# An antibody against the loops of a high-potential iron-sulfur protein

A tryptophan close to the C-terminus marked the site on the high-potential iron-sulfur protein of Halomonas halodenitrificans. The site was mostly loops, mixing polar side chains and accessible backbone with a methionine and phenylalanine patch. Every structure and outcome here was computed, with binding judged from predicted complexes and never measured.

Target sequence: QDLPPLDPSAEQAQALNYVKDTAEAADHPAHQEGEQCDNCMFFQADSQGCQLFPQNSVEPAGWCQSWTAQN

Starting antibody Fv: VH: QVQLQQSGPRLVRPSQTLSLTCAISGDSITSSLTIWSWIRQSPSRGLEWLGRTYLLDSFNNKYAVSVESRITVNPDTSRNQFTLQLNSVTPEDTALYYCARATDEDGYSMIFDYWGQGTLVTVSS VL: QSALTQPASVSGSPGQSITISCTGTSSDGGKLRRVHWYQQHPDKAPKVLLYEVSKRASGVSSRFSGSKSGNTASLTISGLQAEDQADYHCQSEIRNRGYVFGGGTKLTVL

This is the structural model for those sequences.
């Protein structure tokens, strides 16, 4: 069963400044160009899940401030 | 209480392979949101991260560019440990080697919160 | 060449405040975003002091504070004490470089 999409207004999403499109975070102090969910270490490609938001799917082109490089 | 216990030889000849083992107690190598890394320290280069392994669906490795052609980090879930293999060593690889755990303390960032005791490895003919 | 530059040494007297800088280089330093600080006493492994620029690790005194301006992060130790004498390392994640440490700063308490 597919995970429900993470709502950016949800408390846990706001705590990590989650956005559905990485371009929305371009001016955020923690953001660097090229960072997005689908190249993040926590991203689960099969479900579009994220270990930081285990009950939701995330946008592959999204971003949050806990981003860390997959490779 | 997490403890990382290192083992391995302290003297390695040039061109040989340096192999070190890090045994984990008080935690699991399969823990979520956790990477298992090797870091070395020398007077000329300071602290230098070498590589890590991380379990998502399977173990995924990432290595520092400076050593990526020579390094392998091998997780071993049955023994709850991980190893460093660094091939073709030279005297420039002489350093104090640490294994370390990095975890996400507040959901913000991976920080190296537990370190092994360190193994001083000398590469000399 | 290190992507993060720290002064080699800093000194201060008990009760004073000191600041240690950590600056990303333009070529390999990228934009500093998540800077962590470690304290290392002689013959010991580093210990986490600050993370995410300014957040204190569990059990760390409020005398330790951090900030960032532009591409330079700073560690400030107020009310300097003898036990603060140690090496201090900054660390960041640099895209395509992995986890990168500064060269380290030796703090001497006089």
């Amino acid at each position: 069963q597919d995970l429900p999409p993470l709502d950016p207004s949800a408390e846990q999403a706001q705590a990590l400044n989650y956005v559905k499109d990485t371009a929305e975070a371009a001016d955020h102090p923690a953001h660097q160009e090229g960072e997005q969910c689908d190249n993040c270490m926590f991203f689960q490609a099969d479900s579009q899940g994220c270990q930081l938001f285990p009950q939701n799917s995330v946008e592959p082109a999204g971003w949050c401030q806990s981003w860390t490089a997959q490779n | 209480q997490v403890q990382l216990q290192q083992s391995g030889p302290r003297l390695v000849r040039p061109s040989q392979t340096l192999s070190l083992t890090c045994a984990i107690s008080g935690d699991s190598i399969t823990s979520s949101l956790t990477i298992w890394s090797w870091i070395r320290q020398s007077p000329s280069r300071g602290l230098e991260w070498l590589g890590r392994t991380y379990l998502l669906d399977s173990f995924n490795n990432k290595y520092a560019v400076s050593v990526e052609s020579r390094i392998t980090v091998n997780p071993d879930t049955s023994r709850n440990q991980f190893t460093l293999q660094l091939n073709s060593v030279t005297p420039e690889d002489t350093a104090l080697y640490y294994c370390a755990r990095a975890t996400d303390e507040d959901g913000y960032s991976m920080i190296f919160d537990y370190w092994g005791q360190g193994t001083l490895v000398t590469v000399s003919s | 060449q290190s992507a993060l530059t720290q002064p080699a040494s800093v000194s201060g007297s008990p009760g004073q405040s000191i600041t240690i800088s950590c600056t990303g280089t333009s070529s390999d330093g990228g934009k500093l975003r998540r800077v962590h600080w470690y304290q290392q006493h002689p013959d010991k492994a580093p210990k986490v002091l600050l993370y995410e620029v300014s957040k204190r690790a569990s059990g760390v005194s409020s005398r330790f504070s951090g900030s960032k301006s532009g591409n330079t992060a700073s560690l400030t130790i107020s009310g300097l004490q003898a036990e603060d004498q140690a090496d201090y390392h900054c660390q960041s994640e640099i895209r395509n470089r992995g986890y990168v440490f500064g060269g380290g700063t030796k703090l001497t308490v006089l």

Numbering runs sequentially along each chain. Antibody residues are labelled heavy or light, and unlabelled residues belong to the target.

At the start, the light chain faced Trp67, Thr68 and the loop from Ala30 to Glu35. The heavy chain covered Met41, Phe42 and Gln51 and reached Leu16 with CDR-H3. Each mutant was made from the best design so far, called the parent, and compared with it. Only improvements were carried forward.

## The C-terminal loop and its neighbours

Heavy Thr34→Ser in CDR-H1, together with light Glu93→Tyr in CDR-L3, gave a poorer predicted binder. Heavy Thr34 had no consistent contact, whereas light Glu93 had hydrogen-bonded to Thr68 and the Ala69 backbone. The mutant could not be placed reliably on the target, so its contacts were unknown.

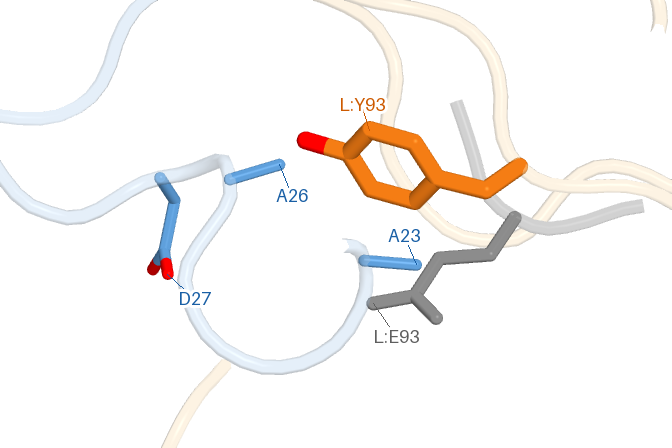
Light Glu93→Tyr with the parent overlaid on the new pose, showing the old side chain in gray, the new in orange, and target Ala23, Ala26 and Asp27 in blue. In every panel, a dashed line is a polar contact in that particular model; the text counts only contacts that most of the models share.

Light Glu93→Tyr alone also weakened the modelled interaction. The pose was again uncertain, even without the heavy replacement. A bulky ring probably could not stand in for a carboxylate accepting hydrogen bonds from the loop.

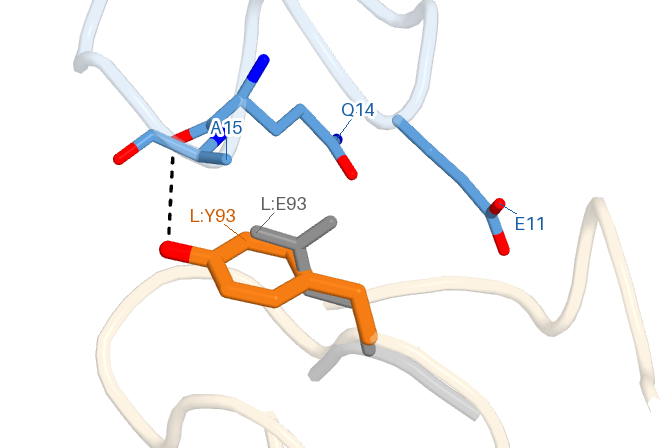
Light Glu93→Tyr near Glu11, Gln14 and Ala15, with the parent overlaid on the new pose.

Heavy Asn61→Thr in CDR-H2 left predicted binding about level. The asparagine had only grazed Asn71, and the threonine made no lasting contact. Hydrogen bonds came and went elsewhere without a net benefit.

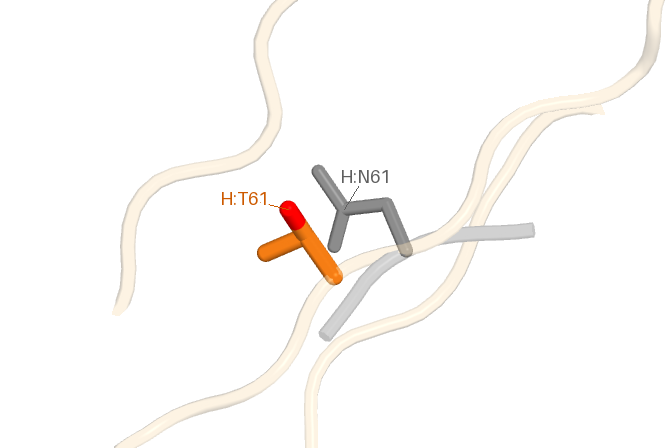
Heavy Asn61→Thr, with no target residue close enough to draw.

With light Arg34→Lys in CDR-L1 and light Arg95→Ile in CDR-L3, the modelled interaction got weaker. Light Arg34 had hydrogen-bonded to the backbone of Gln65 and Trp67, and light Arg95 to that of Glu33. No dependable pose emerged, and this mutant alone could not show which replacement mattered.

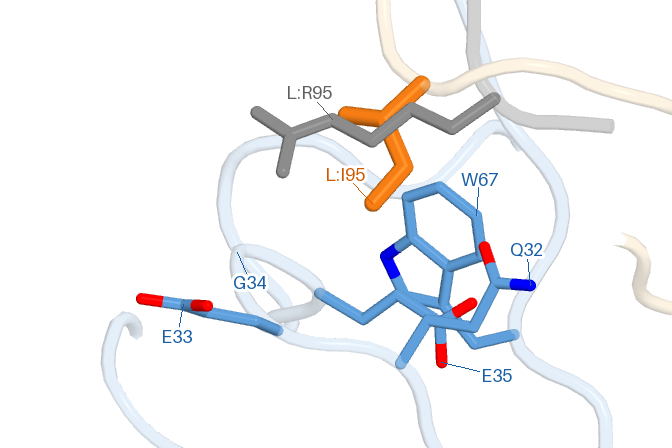
Light Arg95→Ile beside Glu33, Gly34, Glu35 and Trp67.

## The Phe42 and Trp67 patches

Combining heavy Leu33→Thr, Leu56→His and Asp57→Arg produced a poorer predicted binder. Heavy Leu33 in CDR-H1 had rested against Phe42, Gln51 and Leu52. In CDR-H2, heavy Leu56 had lain against Gln44 and Gln51, and heavy Asp57 near the like-charged Asp46. Lost packing may have outweighed any relief of repulsion, but the new pose was too uncertain to tell.

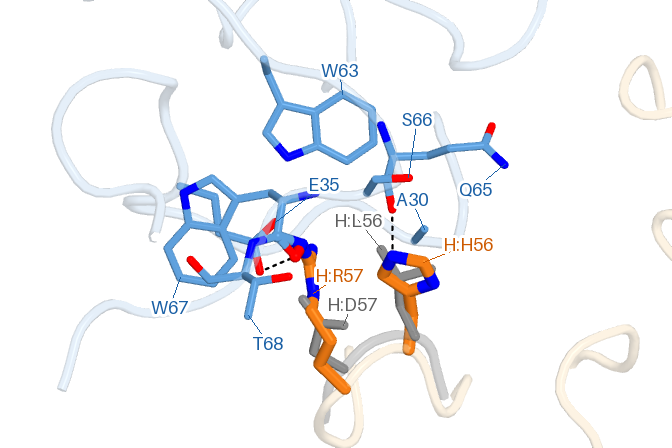
Heavy Leu56→His and Asp57→Arg near Glu35, Trp63 and Trp67, with the parent overlaid on the new pose.

Light Arg95→Ile by itself gave a better predicted binder, which became the parent. Isoleucine gave up the hydrogen bond to Glu33 and settled against Gly34, Glu35 and Trp67, while heavy Tyr108 lost a backbone hydrogen bond to Ser66. Nonpolar contact with the tryptophan plausibly paid for both losses. This result also implicated light Arg34→Lys in the earlier pair, perhaps because lysine bridges backbone carbonyls less well than arginine's broad guanidinium group.

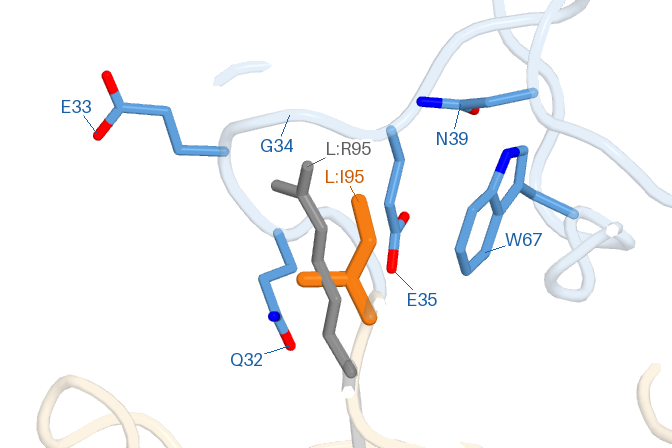
Light Arg95→Ile with Gly34, Glu35, Asn39 and Trp67.

Heavy Tyr54→Leu with heavy Leu56→Phe made the modelled interaction much weaker. Heavy Tyr54 had covered Met41, Phe42 and Gln51 and hydrogen-bonded to the glutamine. Moving the aromatic bulk along CDR-H2 may have spoiled that fit, though there was no trustworthy pose to confirm it.

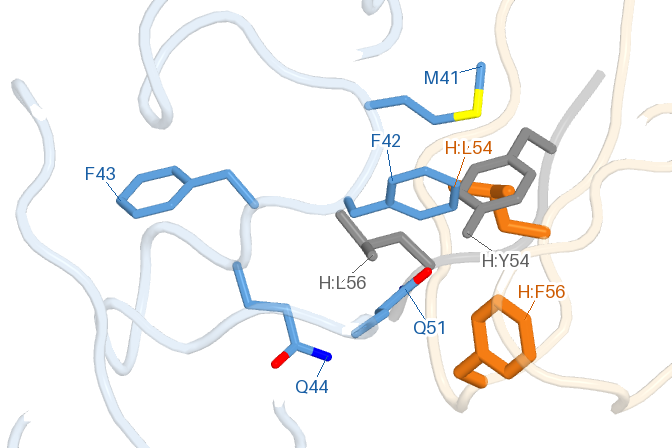
Heavy Tyr54→Leu and Leu56→Phe beside Met41, Phe42, Gln44 and Gln51.

After heavy Asp104→Ile in CDR-H3, predicted binding was essentially unchanged. The aspartate had skimmed Leu52, while isoleucine leaned on Phe42. Packing increased around Asn71 too, but light Glu93 lost its hydrogen bond to Thr68, possibly cancelling the gains.

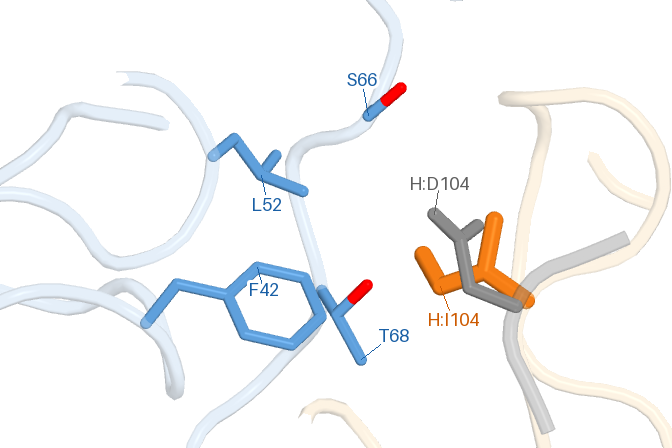
Heavy Asp104→Ile among Phe42, Leu52, Ser66 and Thr68.

Heavy Leu56→Asn, paired with the reversion light Ile95→Arg, strengthened the modelled interaction, and both were carried forward. Asparagine kept the packing against Gln51 and added hydrogen bonds to Gln44 and the backbone of Met41 and Phe43. Light Arg95 recovered its bond to Glu33 while touching Gly34 and Trp67.

This new parent differed from the start only at heavy position 56, so the gain over the start belonged to the asparagine. Its small amide can both donate and accept hydrogen bonds, which apparently suited a stretch of backbone that leucine could not bond to.

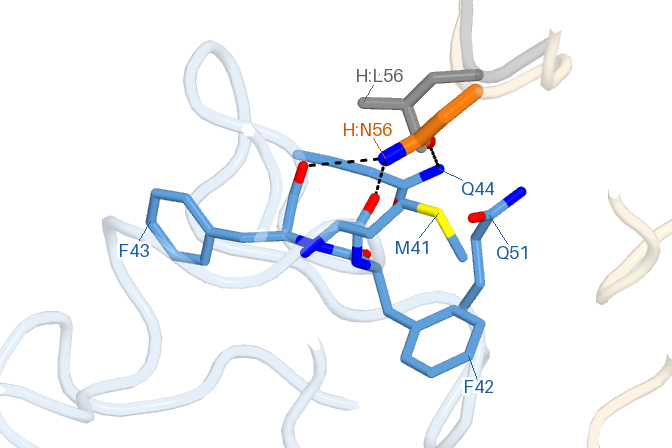
Heavy Leu56→Asn with Met41, Phe42, Phe43, Gln44 and Gln51.

## CDR-L1 and the interface rim

The light Arg34→Ile mutant was a poorer predicted binder. Arginine had bonded to the Gln65 and Trp67 backbone and lain against Ser66, but isoleucine only brushed Ala30. Neighbouring light Arg33 also lost its packing against Trp67. As with lysine, the likely problem was the absence of arginine's reach and spread of hydrogen-bond donors.

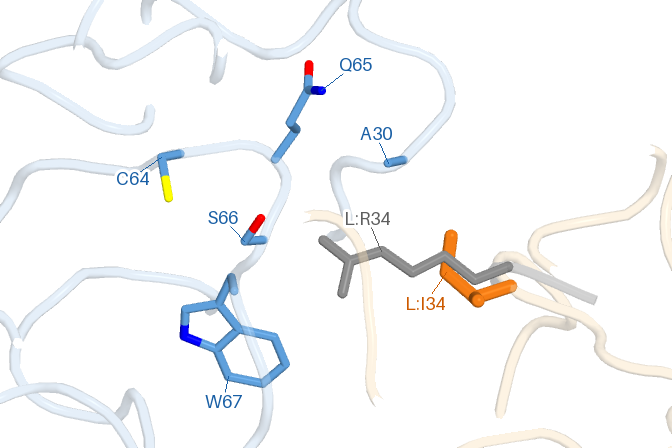
Light Arg34→Ile near Ala30, Gln65, Ser66 and Trp67.

Heavy Asp106→Phe plus light Arg33→Ile made little difference to the modelled interaction. The heavy position went from a marginal contact with Leu16 to nothing persistent. The light position lost a salt bridge to Glu35 and its contacts with Trp67, with isoleucine resting on Ala30 and Gln32. The salt bridge therefore seemed dispensable in this combination.

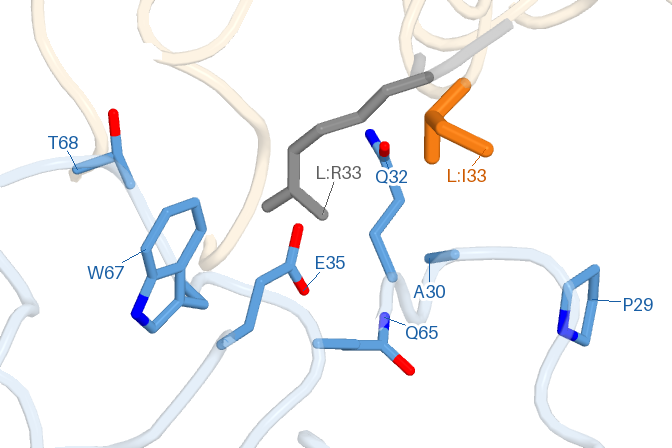
Light Arg33→Ile with Ala30, Gln32, Glu35 and Trp67.

Together, heavy Asn56→Gly, light Lys31→Thr and light Tyr99→Trp yielded a far poorer predicted binder. Glycine removed the amide that had bonded around Met41 to Gln44. Light Tyr99 had hydrogen-bonded to Thr68, and the backbone of light Lys31 to Gln32. Without a credible pose or separate mutants, the loss could not be apportioned.

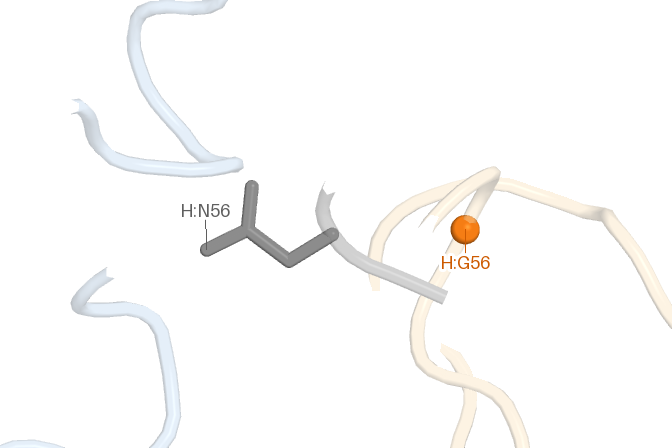
Heavy Asn56→Gly with the parent overlaid on the new pose and no target residue within drawing range.

Heavy Asp57→Asn, heavy Asp104→Pro and light Gly29→Val yielded a better predicted binder, and it took over as parent. The new residues only grazed Gln44, Phe42 and Gln32, respectively, and the old ones had been marginal or out of contact. Elsewhere, heavy Met110 gained packing against Thr68 and light Lys31 bonded to the Ala26 backbone, while light Arg33 lost packing against Trp67.

Direct contacts did not explain the gain. Removing negative charge or stiffening the loops might have helped, but no single replacement could be credited.

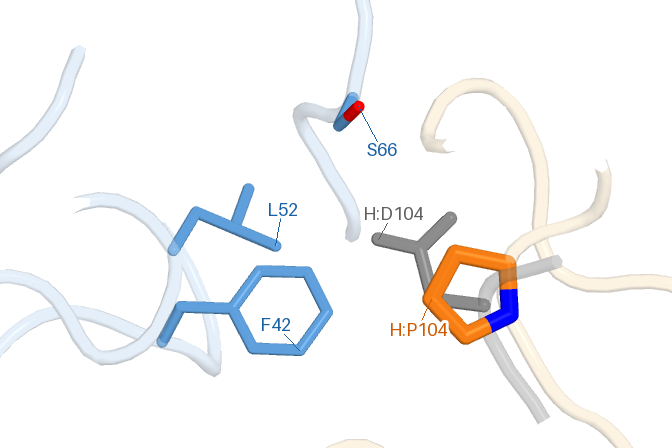
Heavy Asp104→Pro near Phe42, Leu52 and Ser66.

## Along CDR-H2 and CDR-H3

With heavy Asn60→Lys and heavy Thr103→Val, predicted binding held steady. Neither position engaged the target consistently before or after, which probably explained their tolerance.

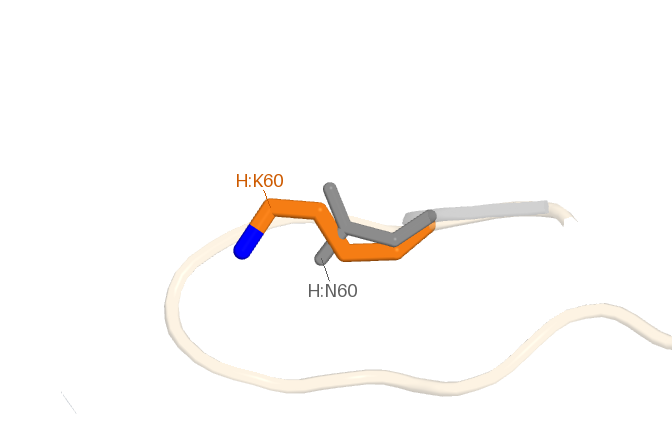
Heavy Asn60→Lys, with no target residue near enough to show.

Heavy Tyr54→Asn, heavy Leu55→Tyr and light Glu52→Gln gave a comparable predicted binder. Heavy position 54 kept its contact with Met41 but lost Phe42 and Gln51. Heavy position 55 retained its backbone hydrogen bond to Gln51, and light Gln52 in CDR-L2 just reached Ala30. New bonds elsewhere, including one from heavy Asn56 to the Phe42 backbone, may have compensated for the missing ring.

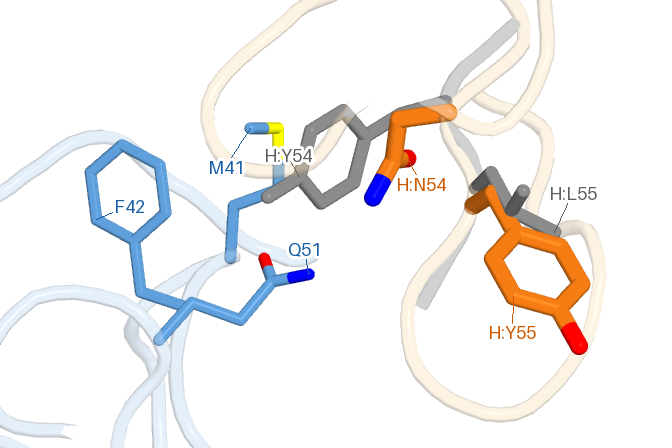
Heavy Tyr54→Asn and Leu55→Tyr beside Met41, Phe42 and Gln51.

When heavy Asn56→Phe was joined by heavy Gly107→Ile, the modelled interaction became far weaker. Phenylalanine could not supply the asparagine's side-chain hydrogen bonds, and isoleucine added bulk where glycine had sat near Ser66. Either could have disrupted the interface, and the pose remained unresolved.

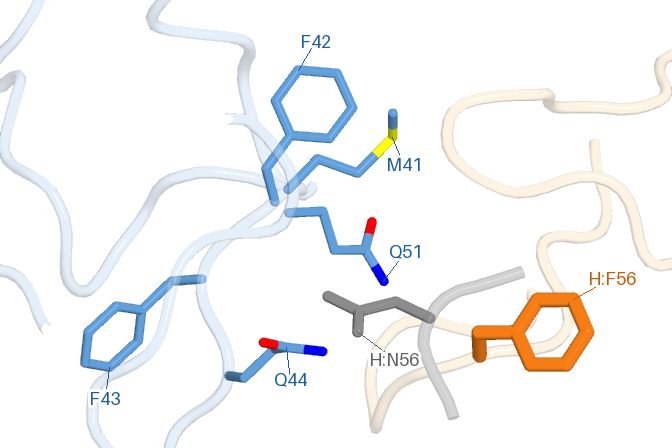
Heavy Asn56→Phe with Met41, Phe43, Gln44 and Gln51.

Heavy Tyr108→Ile and light Glu93→Leu made for a poorer predicted binder. The heavy position kept its contact with Gln65 but lost Leu16 and a backbone hydrogen bond to Ser66. Light Leu93 still touched Thr68, without the glutamate's bonds to Thr68 and Ala69. Both positions gave up contacts, so either or both could have been responsible.

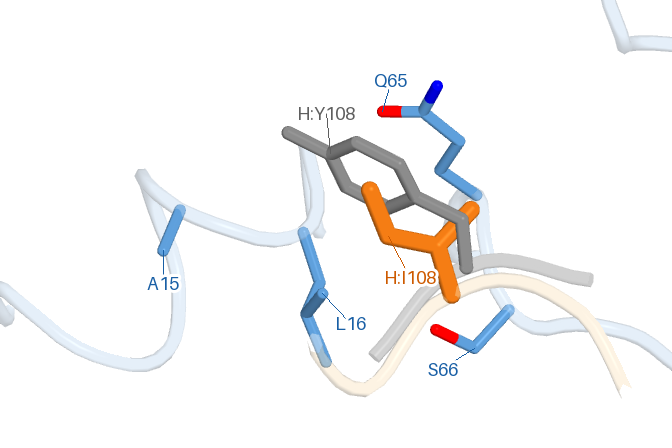
Heavy Tyr108→Ile among Ala15, Leu16, Gln65 and Ser66.

## Beside Gln32 and Gln51

Light Val29→Gln in CDR-L1 hardly moved the modelled interaction. A faint contact with Gln32 became a hydrogen bond through the antibody's backbone. Other light-chain bonds formed while those to Ala26 and Ala30 disappeared, suggesting an even trade.

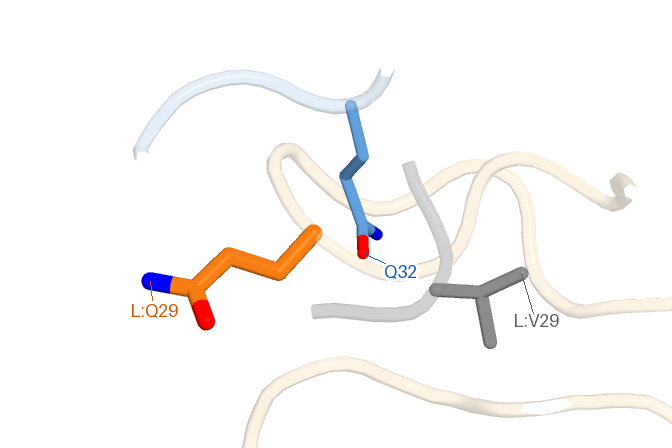
Light Val29→Gln next to Gln32.

Heavy Leu55→Tyr with light Asn96→Asp left predicted binding much as it was. The heavy position's backbone bond to Gln51 dwindled to a passing contact, and some heavy-chain packing was lost elsewhere, with no evident cost. The light position, in CDR-L3, had no stable contact in either form.

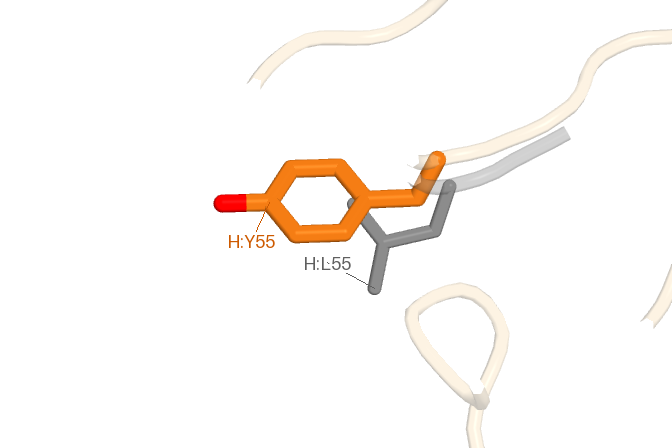
Heavy Leu55→Tyr, with no target residue in drawing range.

## What this target wants from a binder

The best design carried heavy Leu56→Asn, heavy Asp57→Asn, heavy Asp104→Pro and light Gly29→Val. It was a far better predicted binder than the start, although its interface was modelled with only moderate confidence.

Final sequences: VH: QVQLQQSGPRLVRPSQTLSLTCAISGDSITSSLTIWSWIRQSPSRGLEWLGRTYLNNSFNNKYAVSVESRITVNPDTSRNQFTLQLNSVTPEDTALYYCARATPEDGYSMIFDYWGQGTLVTVSS VL: QSALTQPASVSGSPGQSITISCTGTSSDVGKLRRVHWYQQHPDKAPKVLLYEVSKRASGVSSRFSGSKSGNTASLTISGLQAEDQADYHCQSEIRNRGYVFGGGTKLTVL

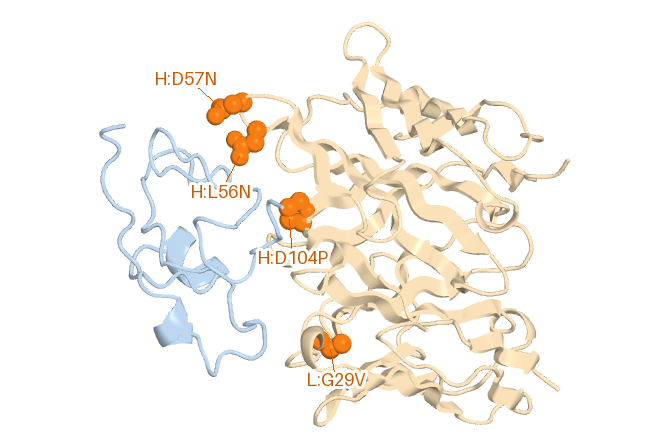
The whole final complex, with the target pale blue, the antibody pale orange and side chains that differ from the start as orange spheres.

The predictions favored side chains that hydrogen-bond to the target's loop backbone. The clearest were a small amide at heavy 56 for Met41 and Phe43, an arginine at light 34 for Trp67, and a glutamate at light 93 for Ala69 and the adjacent Thr68 side chain.

Around these, the favored design kept nonpolar or aromatic packing from heavy Leu33, Ile35, Tyr54 and Met110 on the Met41 and Phe42 patch, and from heavy Tyr108 on Leu16 and Gln65. None was tested alone, and heavy Tyr54 proved replaceable in one combination. Light 95 accommodated arginine or isoleucine, with isoleucine ahead in the only isolated comparison. At the rim, heavy Asn57, heavy Pro104 and light Val29 were favored as a set.

The predictions argued against lysine or isoleucine at light 34 and tyrosine at light 93. Less directly, since these came with other replacements, they disfavored leucine at light 93 and glycine or a ring at heavy 56. Changing only residues with no consistent target contact offered little predicted gain.